The target is a polyketide cyclase from Cyanobacteriota, possibly a single domain of it.

Target sequence: MLALVLLLPNVVRYSEKIVVNAPIAEVYDNIRLQERLMSWSAWPEATGSTCSLENADGTVGARTVFFNQGKRFGHQEIIDLKPNQKVSLTLVNSGPLKHTPYLDFDLRALAKDQTEVTLNFVNTYQKPFQVPAKLLGIVKWTRALQVKDLEGLKTYSELQRAV

Starting nanobody, numbered sequentially along the chain: QVQLVESGGGLVQAGGSLRLSCAASGFTISGNVMHWYRQAPGKEREWVAAIGSDPGDTHYADSVKGRFTISRDNAKNTVYLQMNSLKPEDTAVYYCNVVVPRRGGPAEEYWGQGTQVTVSS

In silico complex, binder last:
Amino acid sequence: MLALVLLLPNVVRYSEKIVVNAPIAEVYDNIRLQERLMSWSAWPEATGSTCSLENADGTVGARTVFFNQGKRFGHQEIIDLKPNQKVSLTLVNSGPLKHTPYLDFDLRALAKDQTEVTLNFVNTYQKPFQVPAKLLGIVKWTRALQVKDLEGLKTYSELQRAV
Amino acid sequence: QVQLVESGGGLVQAGGSLRLSCAASGFTISGNVMHWYRQAPGKEREWVAAIGSDPGDTHYADSVKGRFTISRDNAKNTVYLQMNSLKPEDTAVYYCNVVVPRRGGPAEEYWGQGTQVTVSS
């Protein structure tokens, strides 16, 4: 049993989808603008962290820096933007489980006021750190928070539309 | 071995110009977002400029907008910071920065050793 666990892949990859009843351009901006993302994301509360935007928001190279008790422990960065189609981000952290998540938010218009959002997640661990991440349920916990993120995006975007 | 080496710093009078270079080795800058940061004595490091994979995709801190220009030469694997209309407040160590994918592991953040820029009044 234990020896087989050491053979676990060091790349975690999955997709989650949600349908947001809002125009694609609005959903794109709600993801691209990290100031707005911080309003709907489940991550700050779940991790007990604070964050601040380090540079120009909503552009390639925009970085949001994460702090715990005043100490910087990481950031996320927009690395690519395709207008009304895709927002790509990476996360860099200095935690003990050496890994770098990559997130793609792919957008597809289903109708004028209806957007499908697909979150493609790829996380590469430095071996053997994938072992404790999987055994301690960190991978499952992270995926659950990603689903909550998409639900937060949906609520945020649809409230902007409410009369 | 990923390495970033800044050069072009020096002493210049207010209103003058300098051009900084960041020569990269161990990876290609093509496809990567490149940054400049600076740190003045006794202050926290602050972001200055970024350039995306598209050379026209440039962004600047408000304090340098209109005076500084970031550019890249992918063929020379080098990023530049043209600094015009320099002020004493621009005095700092300037650092080049990137996050680079690694084969078989997570991406990693790299910093250069920095180049000193001193602007006298």

All structures and binding outcomes here are predictions, with no experimental measurements behind them.

The first variant carries V33G in CDR1, and its predicted binding is greatly reduced. In the starting design, V33 rests against target V60 and I79. Glycine has no side chain to cover these hydrophobic residues, which probably explains why no reliable complex is predicted. The starting design remains the running best.

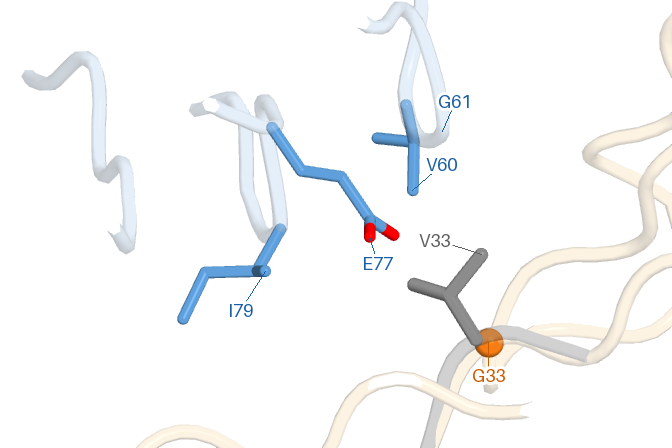
V33G is overlaid on the earlier pose, with the old side chain in gray, the new residue in orange and target V60, G61, E77 and I79 in blue. Each close-up shows one of several predicted models, with close polar atoms joined by dashes; only those that persist from model to model count as bonds in the text.

Pairing N97D with P106S, both in CDR3, gives a variant far inferior by the score. Binder N97 hydrogen bonds to target R63, while P106 lies against target H99, T100 and Q126. Aspartate could in principle pair with arginine, whereas serine gives up proline's rigid, nonpolar ring. The variant has no dependable pose, and the two effects cannot be separated.

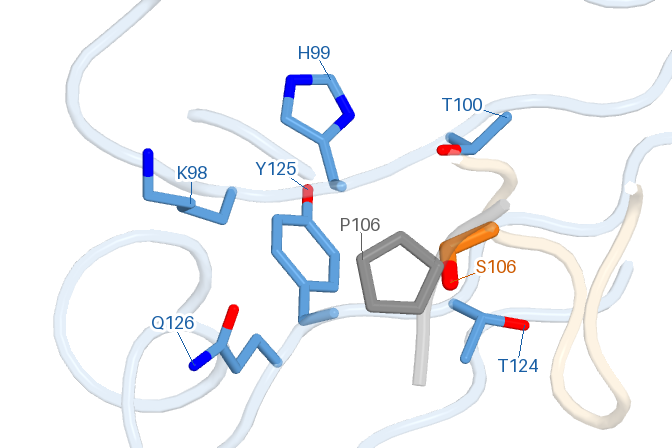
P106S is overlaid on the earlier pose beside target H99, T100, Y125 and Q126.

With H59L in CDR2 and G104L in CDR3, predicted binding is sharply reduced. Binder H59 contacts target T59, and G104 only grazes target N10. With both leucines present, the binding mode becomes uncertain. Leucine may suit the polar threonine poorly, or it may restrict a loop that needs glycine's flexibility.

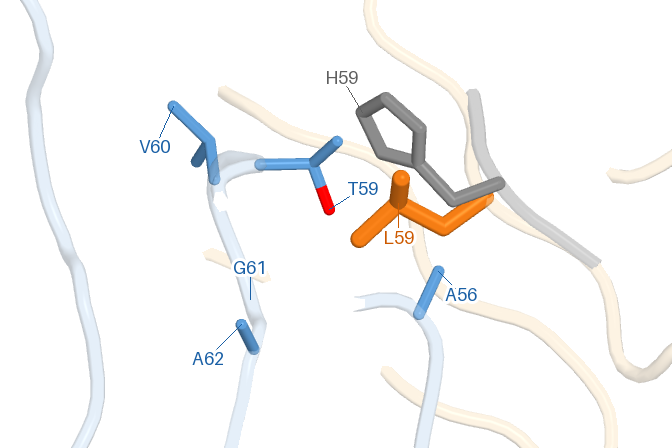
H59L is overlaid on the earlier pose near target A56, T59 and V60.

The combination of D57Y in CDR2 and V99Y in CDR3 is far inferior by the score. Binder D57 sits against target V60, and binder V99 against target V92. The variant cannot be placed reliably, perhaps because one or both aromatic rings are too large for the space.

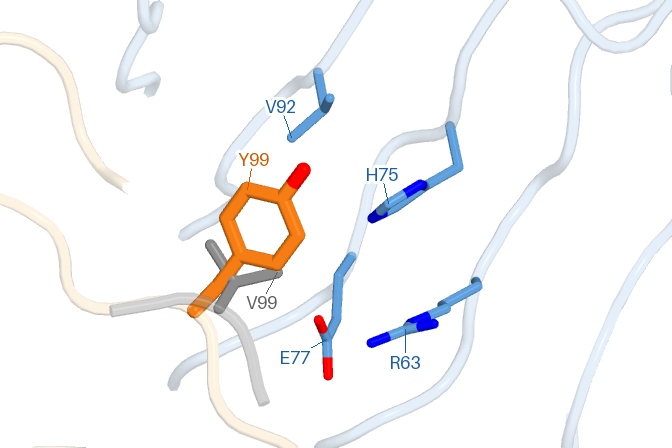
V99Y is shown with target R63, H75, E77 and V92.

When H59S in CDR2 accompanies G105S in CDR3, predicted binding is improved. S59 keeps the contact with target T59, and S105, like the glycine before it, only brushes target T124. The differences appear nearby: binder framework residue W47 gains a contact with target A56, and binder P106 exchanges target T100 for Y125. This suggests a small resettling of the interface, although neither mutation can be credited alone. The variant becomes the running best.

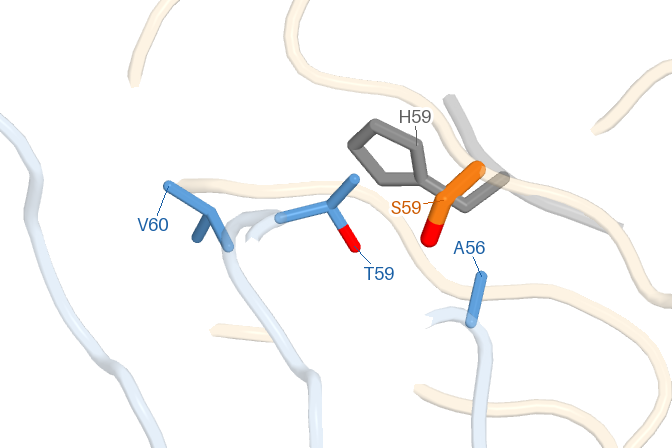
H59S is shown with target A56, T59 and V60.

Adding G31N in CDR1 and R102Q in CDR3 yields a variant superior by the score. Neither position touches the target consistently before or after, so the contacts do not explain the gain. Both mutations are carried forward.

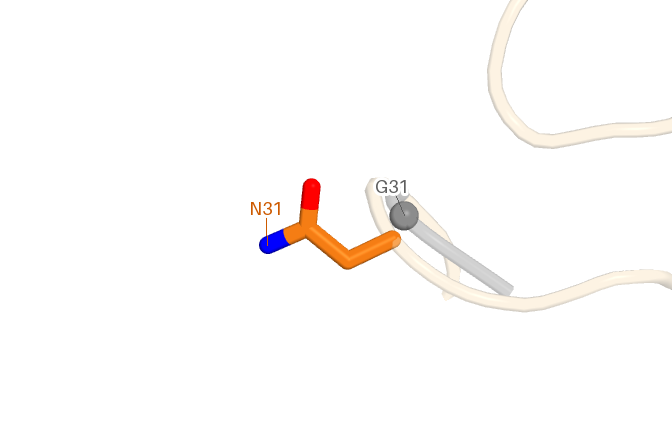
G31N is shown, with no target residue close enough to draw.

The single CDR3 mutation R103E follows, and predicted binding is improved. Neither the arginine nor the glutamate makes a lasting target contact. Like the preceding variant, this one makes CDR3 less positive, which might suit a target surface bearing R63, R72 and K98, but this is only an inference. R103E joins the running best.

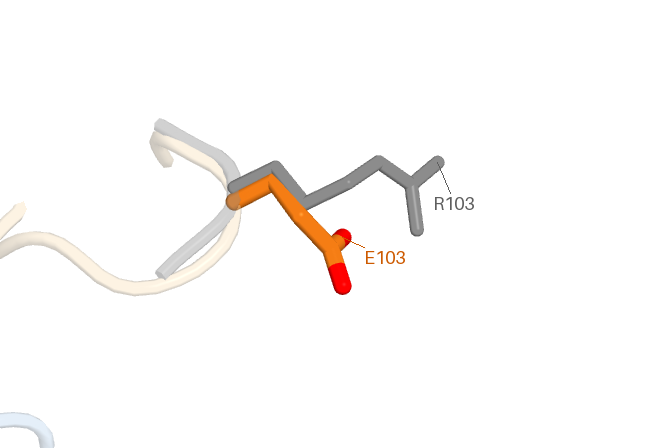
R103E is shown, with no target residue near enough to include.

A variant with H35Y in CDR1 and N97P in CDR3 is far inferior by the score. Binder H35 lies against target G61 and R63 and hydrogen bonds to R63 and E77, while binder N97 also hydrogen bonds to R63. Tyrosine is bulkier than histidine, and proline lacks asparagine's polar side chain. Either could disturb this network, and no well-defined complex emerges.

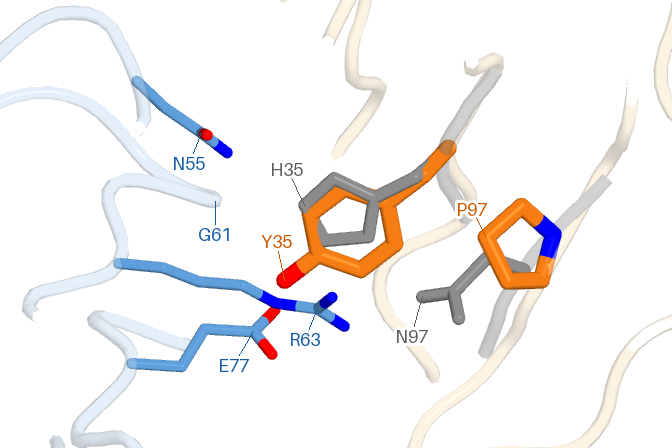
H35Y and N97P are overlaid on the earlier pose with target N55, G61, R63 and E77.

With S105P alone in CDR3, predicted binding is greatly reduced. The faint contact with target T124 disappears, but larger changes occur at a distance. Binder framework residue Y37 loses its hydrogen bond and packing with target E54, and binder H35 no longer packs against target R63. A new hydrogen bond from binder S59 to the backbone of target V60 evidently does not compensate. Proline probably constrains the loop in a way that shifts the whole binder.

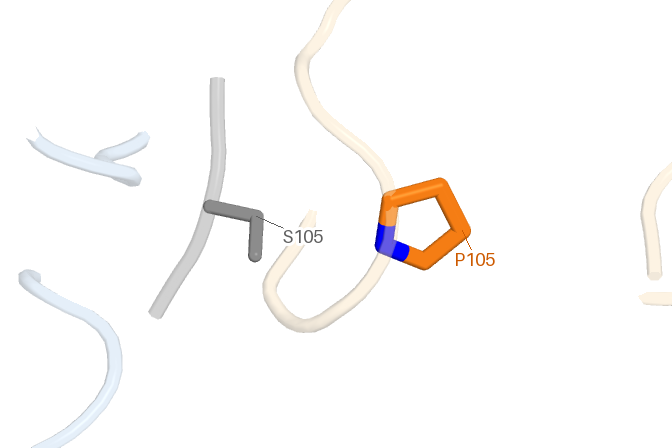
S105P is shown with the earlier binder overlaid on the new pose and no target residue close enough to draw.

The CDR1 pair V33M and H35S is far inferior by the score. Methionine puts a longer chain where valine fits against target V60 and I79, and serine is probably too short to reproduce histidine's hydrogen bonds to target R63 and E77. Either change might account for the lack of a reliable pose.

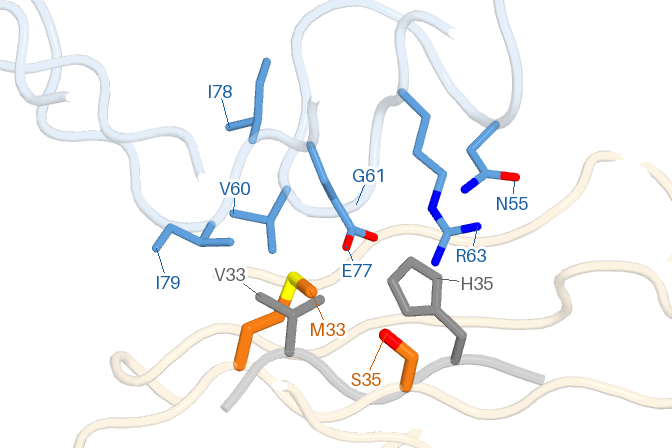
V33M and H35S are shown with target V60, R63, E77 and I79.

Combining D57G in CDR2 with E108S in CDR3 leaves predicted binding much reduced. In the running best, D57 contacts target V60 but lies near the like-charged target D80, and E108 forms a salt bridge with target K98. Glycine removes the possible repulsion yet scarcely reaches V60, while serine gives up the salt bridge. These losses appear to outweigh both that relief and a new hydrogen bond from binder S59 to the target V60 backbone.

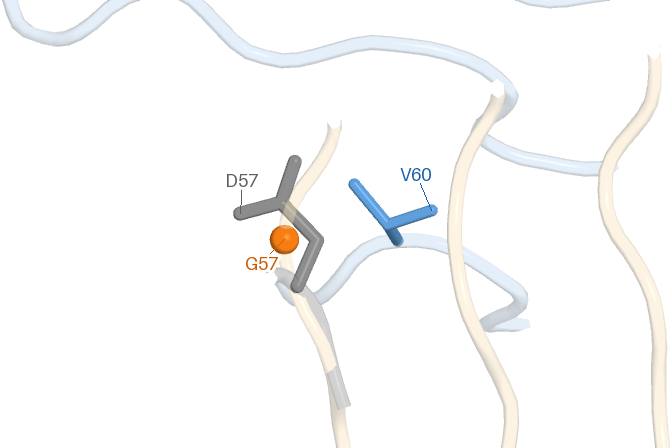
D57G is shown beside target V60.

The CDR3 mutation V99T is inferior by the score. Threonine has nearly the shape of valine and still contacts target V92, but it replaces a methyl group with a hydroxyl. The likely cost is a polar group against a hydrophobic partner. A preference for a compact, nonpolar residue would also fit the earlier variant containing V99Y.

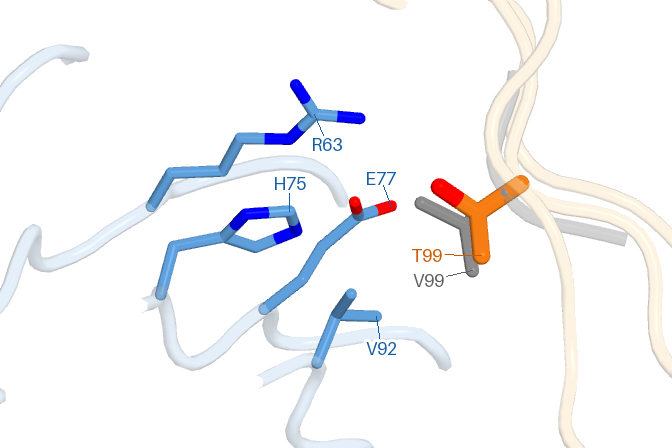
V99T is shown with target R63, H75, E77 and V92.

For A50N in CDR2 together with E109R in CDR3, predicted binding is greatly reduced. Binder A50 lightly touches target V60 and G61, and E109 forms a salt bridge with target R63. Reversing that charge would set arginine against arginine, and asparagine may crowd position 50. Both explanations are tentative because the variant has no trustworthy pose.

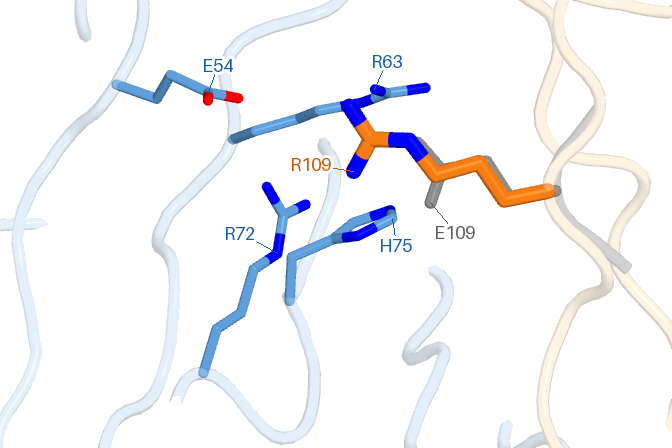
E109R is overlaid on the earlier pose near target E54, R63, R72 and H75.

The variant bearing V33K in CDR1 and S59Q in CDR2 is far inferior by the score. Lysine brings length and charge to the hydrophobic patch of target V60 and I79, while glutamine adds bulk beside target T59. As with the other variants that replace binder V33, no reliable complex is predicted, although S59Q may contribute here.

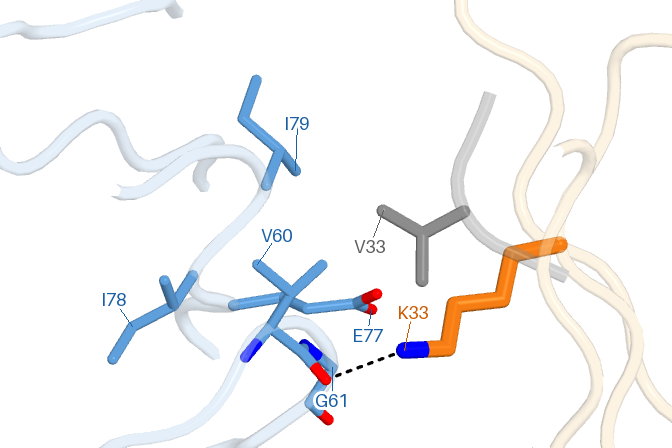
V33K is shown with target V60, G61, E77, I78 and I79.

With P101I and S105E in CDR3, predicted binding is essentially unchanged. I101 just reaches target I79, where proline had no persistent contact, and E105 skims target T124 as serine did. These peripheral positions seem to tolerate the pair without benefiting from it, so the running best keeps P101 and S105.

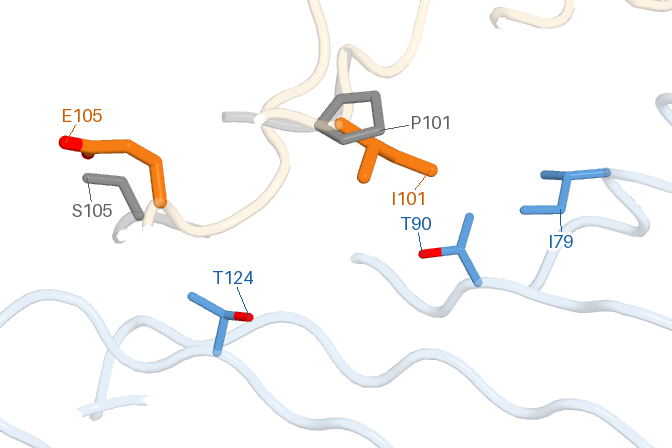
P101I and S105E are shown with target I79, T90 and T124.

Pairing H35Y in CDR1 with P106V in CDR3 makes the design far inferior by the score. Y35 contacts target G61, R63 and E77 and hydrogen bonds to E77 and the G61 backbone, but it lacks histidine's hydrogen bond to R63. V106 retains contact with target K98, H99 and Q126 but loses Y125. Either loss could matter, as could removing proline's constraint on the loop.

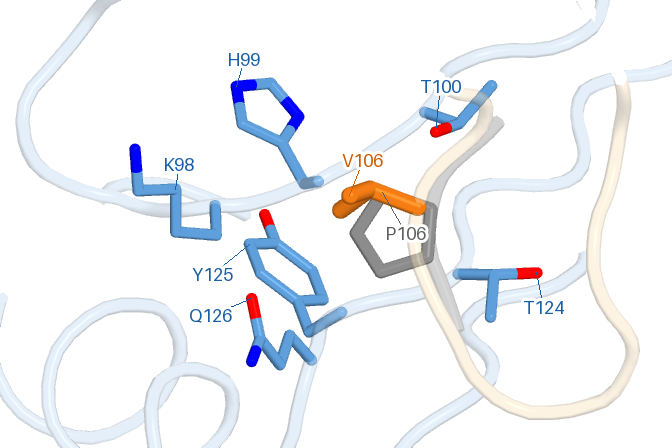
P106V is shown with target K98, H99, Y125 and Q126.

The best design overall carries G31N, H59S, R102Q, R103E and G105S. It is far superior to the starting nanobody by the score, and its interface is predicted with confidence.

Final sequence: QVQLVESGGGLVQAGGSLRLSCAASGFTISNNVMHWYRQAPGKEREWVAAIGSDPGDTSYADSVKGRFTISRDNAKNTVYLQMNSLKPEDTAVYYCNVVVPQEGSPAEEYWGQGTQVTVSS

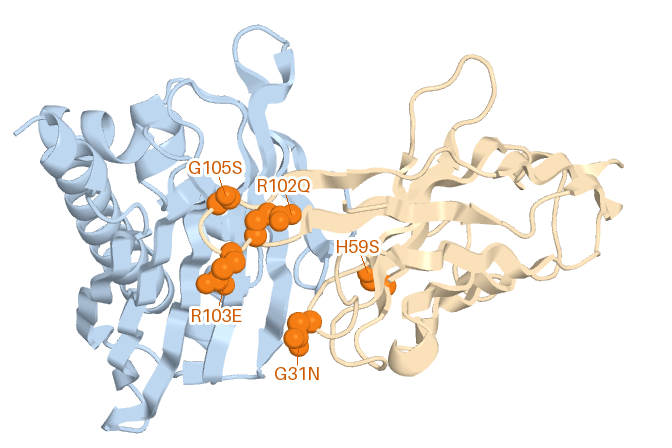
The final complex is shown with the target in pale blue, the binder in pale orange and the side chains that differ from the start as orange spheres.

The predictions favor a binder that surrounds target R63 with polar partners: hydrogen bonds from H35, Y37 and N97, and a salt bridge from E109. Binder H35 and Y37 extend this network to target E77 and E54, respectively. Beside it, compact hydrophobic side chains are preferred, with binder V33 on target V60 and I79, and binder V99 on target V92. Single mutations support both valines, whereas the case for the polar network rests on modelled contacts and paired mutations.

On one flank, binder W47 covers target N55 and A56, D57 meets target V60, and a small serine at position 59 suffices against target T59. On the other, binder P106 fits against target K98, H99, Y125 and Q126, and the acidic E108 pairs with target K98. The backbones of binder G104 and A107 hydrogen bond to target N10 and T100, respectively. Away from direct contact, glutamate is favored over arginine at binder position 103.

The clearest changes to avoid in the binder are removing the side chain at 33, making 99 polar and placing proline at 105. The paired mutations also argue, less directly, against long or bulky side chains at 33 and 99, replacing H35, and bringing a positive charge toward target R63.